An exposed phenylalanine sits among leucines on the strands of the target, a polyketide cyclase from Gammaproteobacteria, and a 66-residue minibinder is modelled against this surface. All structures and binding outcomes described here come from computational models, and none has been measured.

Target sequence: MSTPYKEQRSTLIYVPKTSTISTSVDVKATPDQAWEVVGNFAGFDKFVDGLERIEMTGEGIRAVRKKFFADGHLVLEQLNSYDEQKHIMSWSLLFTNMDINNLWSSMRVEALPDGQARVYWDIAGEPANEDTLQPDFEDFIATFAAAALNNAKGLIEQAA

Starting binder sequence: SSLELTPELEAFVKFTVRRLRRRGITEVSDSILEEILQLRPYFPGLPDTEETKEAFKEILQAYLDR

Computed backbone of the complex, before any changes:
Amino acid sequence: MSTPYKEQRSTLIYVPKTSTISTSVDVKATPDQAWEVVGNFAGFDKFVDGLERIEMTGEGIRAVRKKFFADGHLVLEQLNSYDEQKHIMSWSLLFTNMDINNLWSSMRVEALPDGQARVYWDIAGEPANEDTLQPDFEDFIATFAAAALNNAKGLIEQAA
Amino acid sequence: SSLELTPELEAFVKFTVRRLRRRGITEVSDSILEEILQLRPYFPGLPDTEETKEAFKEILQAYLDR
């Protein structure tokens, strides 16, 4: 039995069935220590290269971050879900002037033996330019995410 | 028109039109326009009067028709 829908804000929010890009990094820190860095939706400028500033509108679920990159690019994203205890959050692209038409991400921290952690950044999306091949787009996104996770690893382990 | 098409607003228009095309949309209806304008709290350059909304709809349609 379906429930009545409230009027939705936008049908332009992309939420895929599955992710096609997954990057991860193992950190010599607890899951809570890792989450303190990678679970801060407002704080990606601490580990994403070229991200100069984030402006937040709202708090919690449906909060929107406006990300300003040094090269002039702008990215707006909405937080879809957040679970502090399970160390998982997800968000969707609302707007960008980068070569990205749709993008969805989740960040998740998994506990490892010995009290250490693995950080996953799972992503799905497609390029804006029809001439950009999907595998090339995915390689671009994966490279970006892997570099960011490597920076986050250093930050997490330094603070641990 | 009464609506200034700044570089930022034009980038938004191009982004939006691309998504509409991939959905197979060829006409910017009033319901599609209102859907797009739900982003106004996060993108203050978007129109907020009936006059500027109609101008914006025409701009979207023109870009979609290209």

That phenylalanine, target F95, meets binder F12 and F15 from the first helix and binder F43 from a loop. Further along the first helix, binder R18, R19 and R22 reach target backbone groups and polar residues, including N101, N102 and E126. The binder's second helix runs from target T11 past L94 to T57, V64 and K66. The starting design is the initial lead, and each mutant is built on and compared with the current lead.

The first mutant, F to R at position 15, is predicted to associate with the target far less readily than the current lead. Binder F15 lies against target L93, L94, F95 and T96, whereas the arginine variant cannot be placed reliably. The likely cause is the exchange of an aromatic ring for a charged group on a largely nonpolar patch.

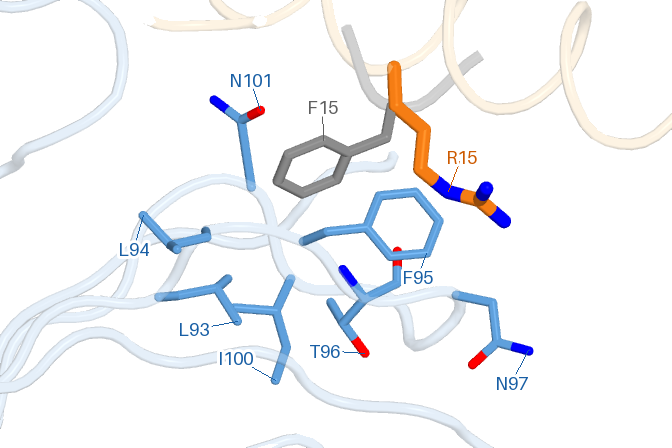
F to R at binder position 15, with the old side chain in gray, the new one in orange and target residues, including L93, L94, F95 and T96, in blue. Throughout, dashed lines are the polar contacts of just the one model drawn; some don't hold up in repeat predictions, and the text doesn't count them.

Against the target, the mutant with T to N at position 26 is predicted to perform on par with the current lead. Neither side chain makes a lasting target contact from this binder loop, which fits the neutral result. The lead is unchanged.

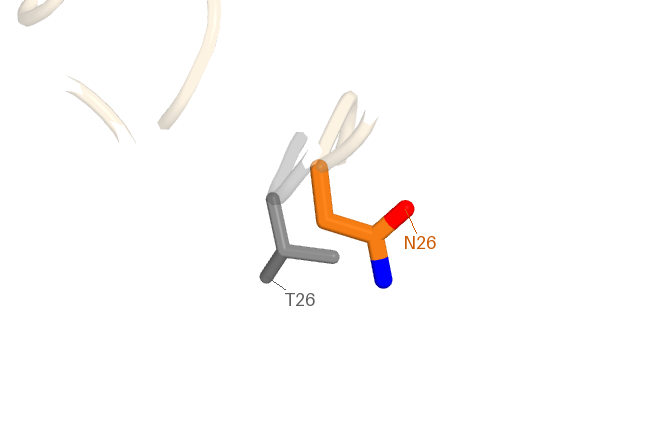
T to N at binder position 26, with no target residue near enough to be drawn.

With R to I at position 22, predicted binding drops. Binder R22 forms a salt bridge with target E126 and hydrogen bonds to the backbone of target P127 and A128. An isoleucine side chain can supply neither interaction, which may be why the mutant has no dependable binding geometry. R22 is retained.

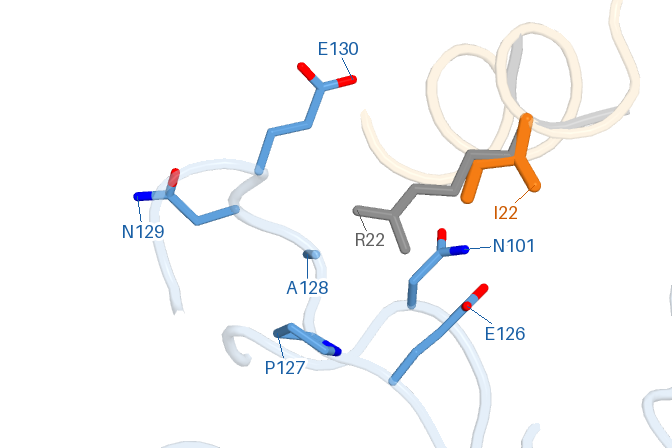
R to I at binder position 22, with the mutant laid onto the earlier design's pose near target E126, P127 and A128.

Q to R at position 38 gives a mutant expected to associate more readily, and it becomes the current lead. Neither residue at this second-helix position holds a steady target contact in these models. Elsewhere, binder R23 gains a hydrogen bond to the backbone of target T11 and binder I36 meets target L12, while binder F15 loses contact with target T96. Closer engagement of the target loop around T11 may contribute, but no direct contact of R38 explains the gain.

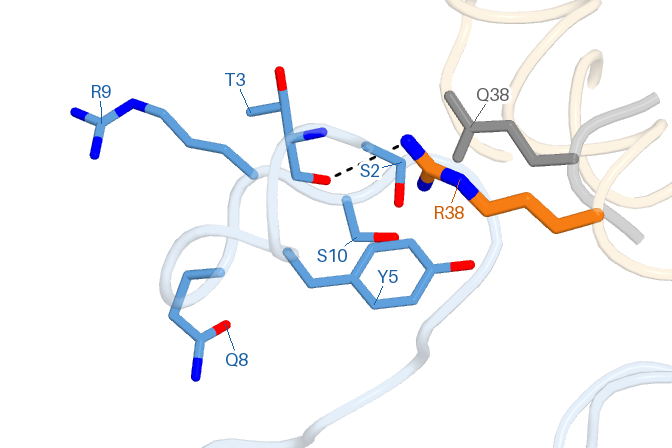
Q to R at binder position 38, shown with target Y5, Q8, R9 and S10.

The mutant with F to Y at position 43 is computed to perform far worse than the current lead and is set aside. Binder F43 rests on target L76 and F95, and with tyrosine the models do not settle on a bound arrangement. The added hydroxyl may be hard to accommodate with the surrounding binder side chains as they stand in this lead.

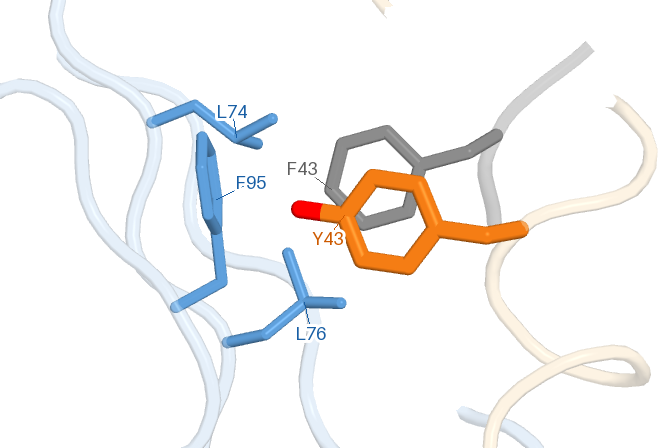
F to Y at binder position 43, beside target L74, L76 and F95.

Given S to E at position 31, modelled binding stays level. This second-helix position has no persistent target contact with either side chain. Binder E35 stops packing against target T11, at no evident cost, and the substitution is not carried forward.

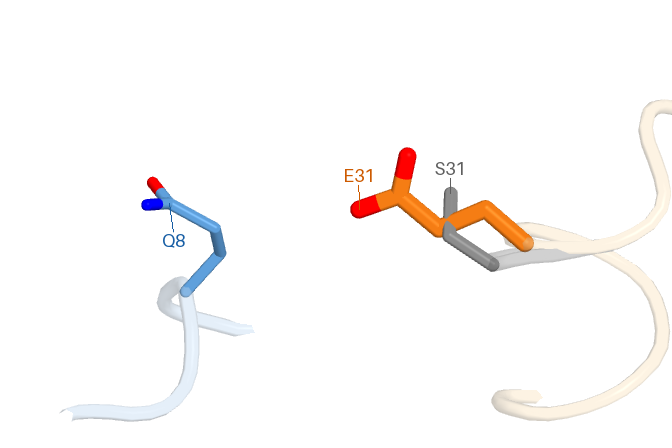
S to E at binder position 31, shown with target Q8.

R to W at position 18 yields a mutant predicted to associate far less readily than the current lead. Binder R18 lies along target N101 and A128, and the tryptophan variant finds no well-defined placement. A rigid, bulky ring probably fits this polar edge of the site less well than a flexible arginine does. The lead keeps R18.

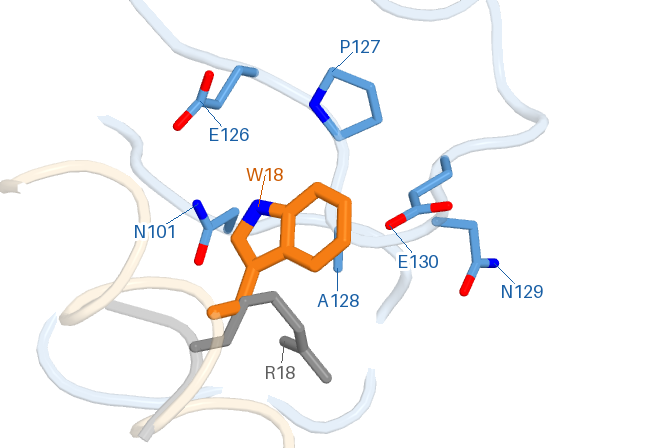
R to W at binder position 18, near target N101, E126 and A128.

The mutant with L to M at position 20 is predicted to perform better against the target and takes over as the current lead. Binder L20 only grazes target T11, whereas M20 packs against target L12. Binder I32 also reaches L12, and binder R38 now lies against target R62 and hydrogen bonds to its backbone. The salt bridge from binder R22 to target E126 is lost, as is the contact of binder E35 with target L12. The longer, unbranched methionine plausibly gives that loop leucine a better nonpolar partner.

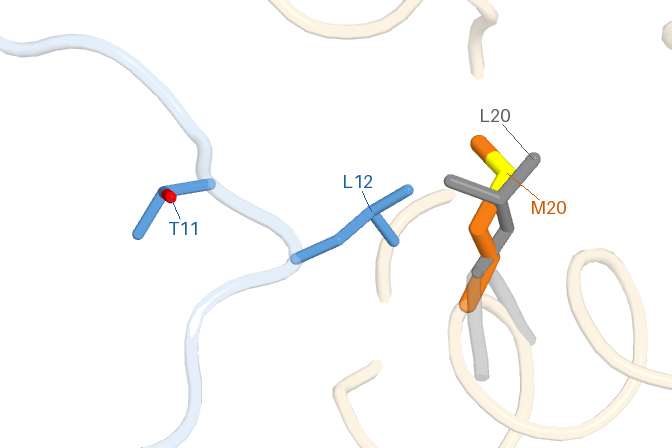
L to M at binder position 20, beside target T11 and L12.

With F to W at position 43, computed binding drops sharply. Binder F43 touches both target L76 and F95, but W43 keeps only F95. The salt bridge between binder R22 and target E126 returns without rescuing the mutant. The larger ring seems to fit poorly in this setting, and the lead stands.

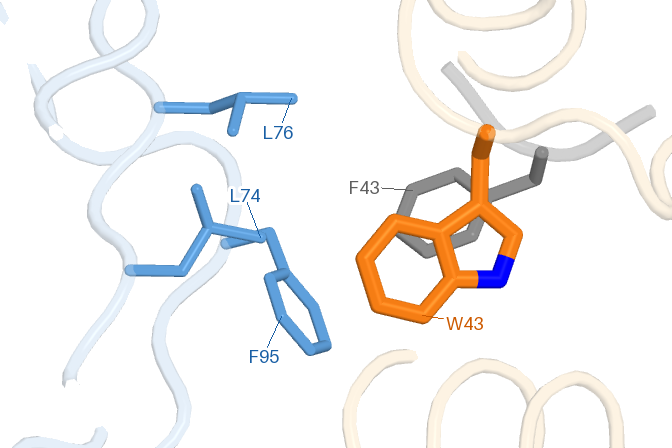
F to W at binder position 43, beside target L74, L76 and F95.

A mutant combining R to K at position 23, R to E at position 38 and Y to N at position 42 is expected to associate far less readily than the current lead. Binder K23 touches target T11 but lacks the hydrogen bond that R23 makes to its backbone. Binder E38 replaces a like-charge pairing with a salt bridge to target R62, but gives up the hydrogen bond to target Q78. Binder N42 keeps the tyrosine's contacts with target T57 and V64 and loses those with K66 and L76. Elsewhere, binder R22 regains its salt bridge, while binder R19 and I32 stop packing against target N101 and L12, respectively. No single substitution can be blamed, but the added charge pairs evidently do not offset the other changes, and none of the substitutions is kept.

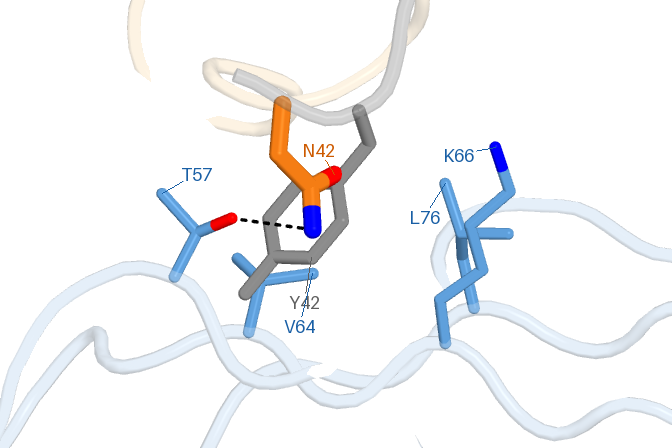
Y to N at binder position 42, with the old binder laid onto the new pose near target T57, V64, K66 and L76.

The mutant with Y to L at position 42 is modelled to perform better than the current lead and replaces it. Binder Y42 hydrogen bonds to target T57 and packs against T57, V64, K66 and L76. Leucine gives up that bond and the L76 contact, but adds target E55 and M56, and its backbone hydrogen bonds to target K66. Binder P41 now meets target T57 and binder R22 meets target N102, while binder R18 leaves target A128 and binder R19 loses its bonds to the backbone of target L93 and N101. Nonpolar fit across these strands appears to matter more than the hydrogen bond to T57.

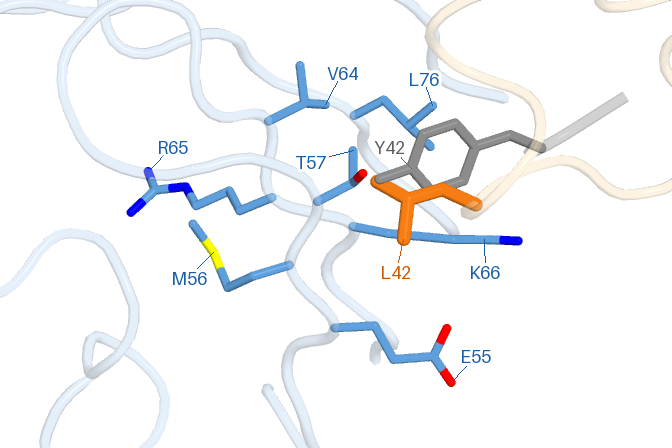
Y to L at binder position 42, among target E55, M56, T57, V64 and K66.

Given S to M at position 29, predicted binding falls steeply, so the serine stays. Neither residue in this binder loop makes a stable target contact. Binder E8 gains a salt bridge to target K66 and contact with target L74, and binder E35 meets target L12. Meanwhile binder R22, I36 and F43 part from target N102, L12 and F95, respectively. This suggests an indirect shift of the interface, although the contacts do not reveal its cause.

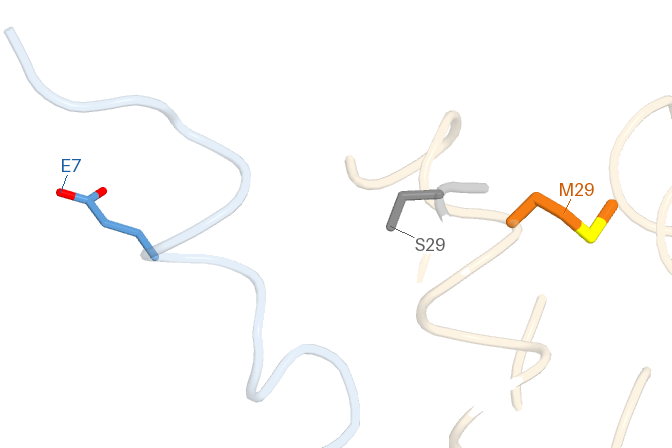
S to M at binder position 29, shown with target E7.

The mutant carrying K to E at position 14, I to V at position 32 and P to E at position 47 is computed to associate far less readily and is not kept. Binder positions 14 and 47 have no steady target contact before or after, and position 32 trades a glancing contact with target L12 for one with T11. Binder R19 gains hydrogen bonds to target L93, N101 and N102 but no longer packs against L94, and binder M20 and R22 lose target L12 and N102, respectively. Lost packing may outweigh the new hydrogen bonds, though this mutant does not separate the substitutions.

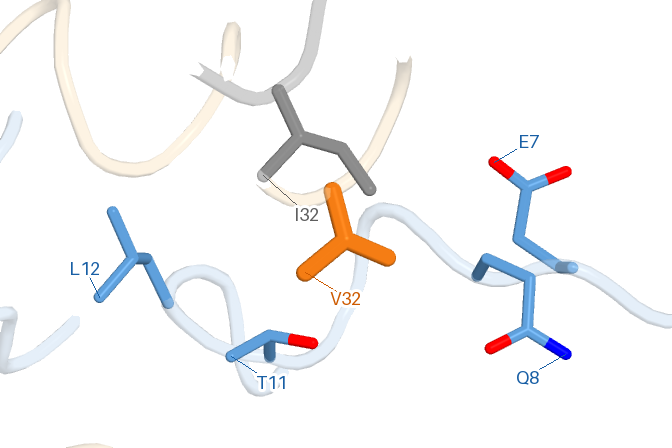
I to V at binder position 32, near target E7, Q8, T11 and L12.

With A to S at position 11, L to V at position 39 and F to Y at position 43, the mutant is predicted to perform better and becomes the current lead. Binder positions 11 and 43 both stay against target F95. Binder V39 keeps the leucine's contact with target V64 but exchanges target L94 for L76. The tyrosine that was strongly disfavored alone in an earlier lead is thus accepted here. The smaller valine may make room for it, but binder positions 11, 20 and 42 also differ from that earlier setting, so neither the tolerance nor the gain can be assigned to one substitution.

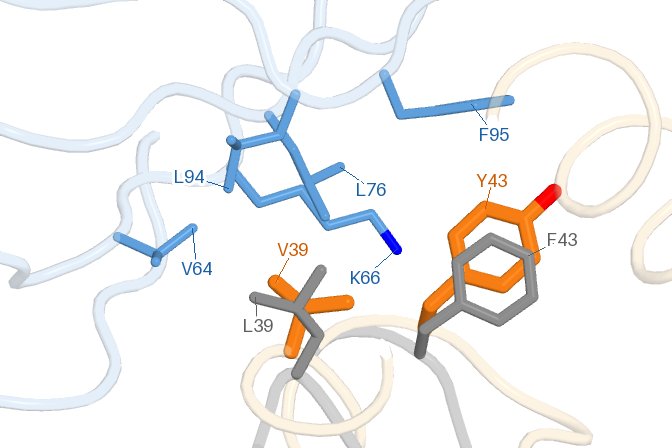
L to V at binder position 39 and F to Y at binder position 43, near target V64, L76, L94 and F95.

With L to I at position 42, modelled binding drops by a wide margin. Binder I42 retains target T57, V64 and K66, including the backbone hydrogen bond, but does not reach E55 or M56. Binder P41 also loses target T57. Because isoleucine branches closer to the backbone, the result suggests that this position depends on shape and reach as well as hydrophobicity. Leucine is retained.

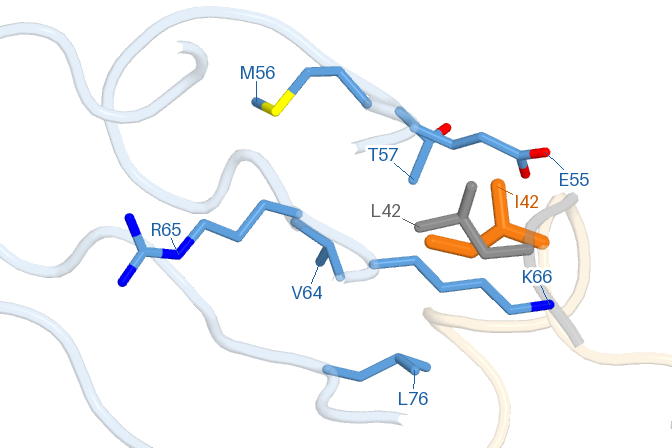
L to I at binder position 42, among target E55, M56, T57, V64 and K66.

K to E at position 14, now on its own, gives a mutant expected to associate about as readily as the current lead, which remains in place. Neither side chain engages the target consistently. This substitution is therefore unlikely to be the main cause of the earlier loss in combination with positions 32 and 47, although the lead has changed since then.

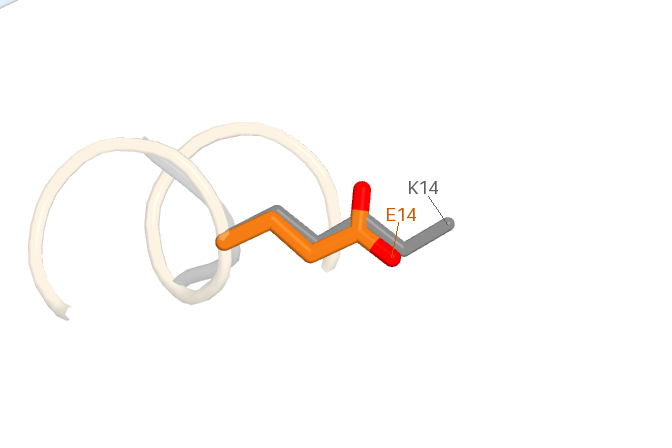
K to E at binder position 14, with no target residue near enough to be drawn.

The best design overall carries A to S at position 11, L to M at position 20, Q to R at position 38, L to V at position 39, Y to L at position 42 and F to Y at position 43. It is predicted to bind far better than the starting design, and its interface is modelled with confidence.

Final binder sequence: SSLELTPELESFVKFTVRRMRRRGITEVSDSILEEILRVRPLYPGLPDTEETKEAFKEILQAYLDR

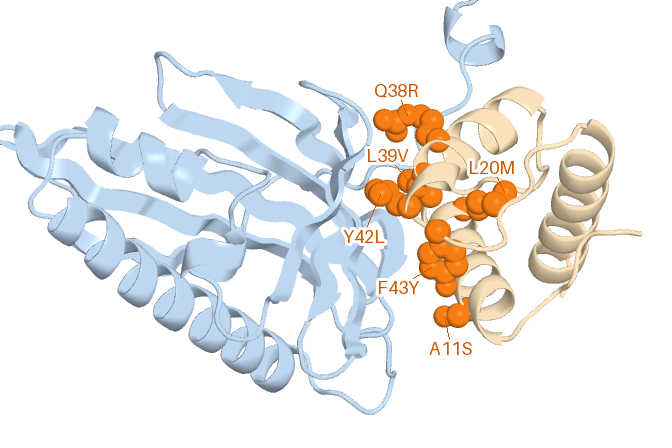
The whole final complex, with the target in pale blue, the binder in pale orange and the side chains that differ from the start as orange spheres.

The predictions favor a binder that surrounds target F95 with aromatic side chains at positions 12, 15 and 43, with binder F15 spanning target L93 to T96. Position 43 suits phenylalanine, or tyrosine in a design that also has S11 and V39. Leucine is preferred at binder position 42, where it extends from target V64 and K66 to E55 and M56, and methionine at position 20, where it joins binder I36 against target L12. Around this nonpolar center, the favored design has arginines at positions 18, 19, 22, 23 and 38, whose long side chains reach the target's backbone and its N101, N102 and Q78.

The models argue against arginine at binder position 15, tryptophan at 18 or 43, isoleucine at 22 or 42, and tyrosine at 43 without accompanying changes. Extra salt bridges do not rescue the mutants that lose packing. Binder positions 14, 26 and 31 tolerate the polar substitutions tried, but methionine at position 29 is strongly disfavored, so a position without target contacts can still matter for predicted binding.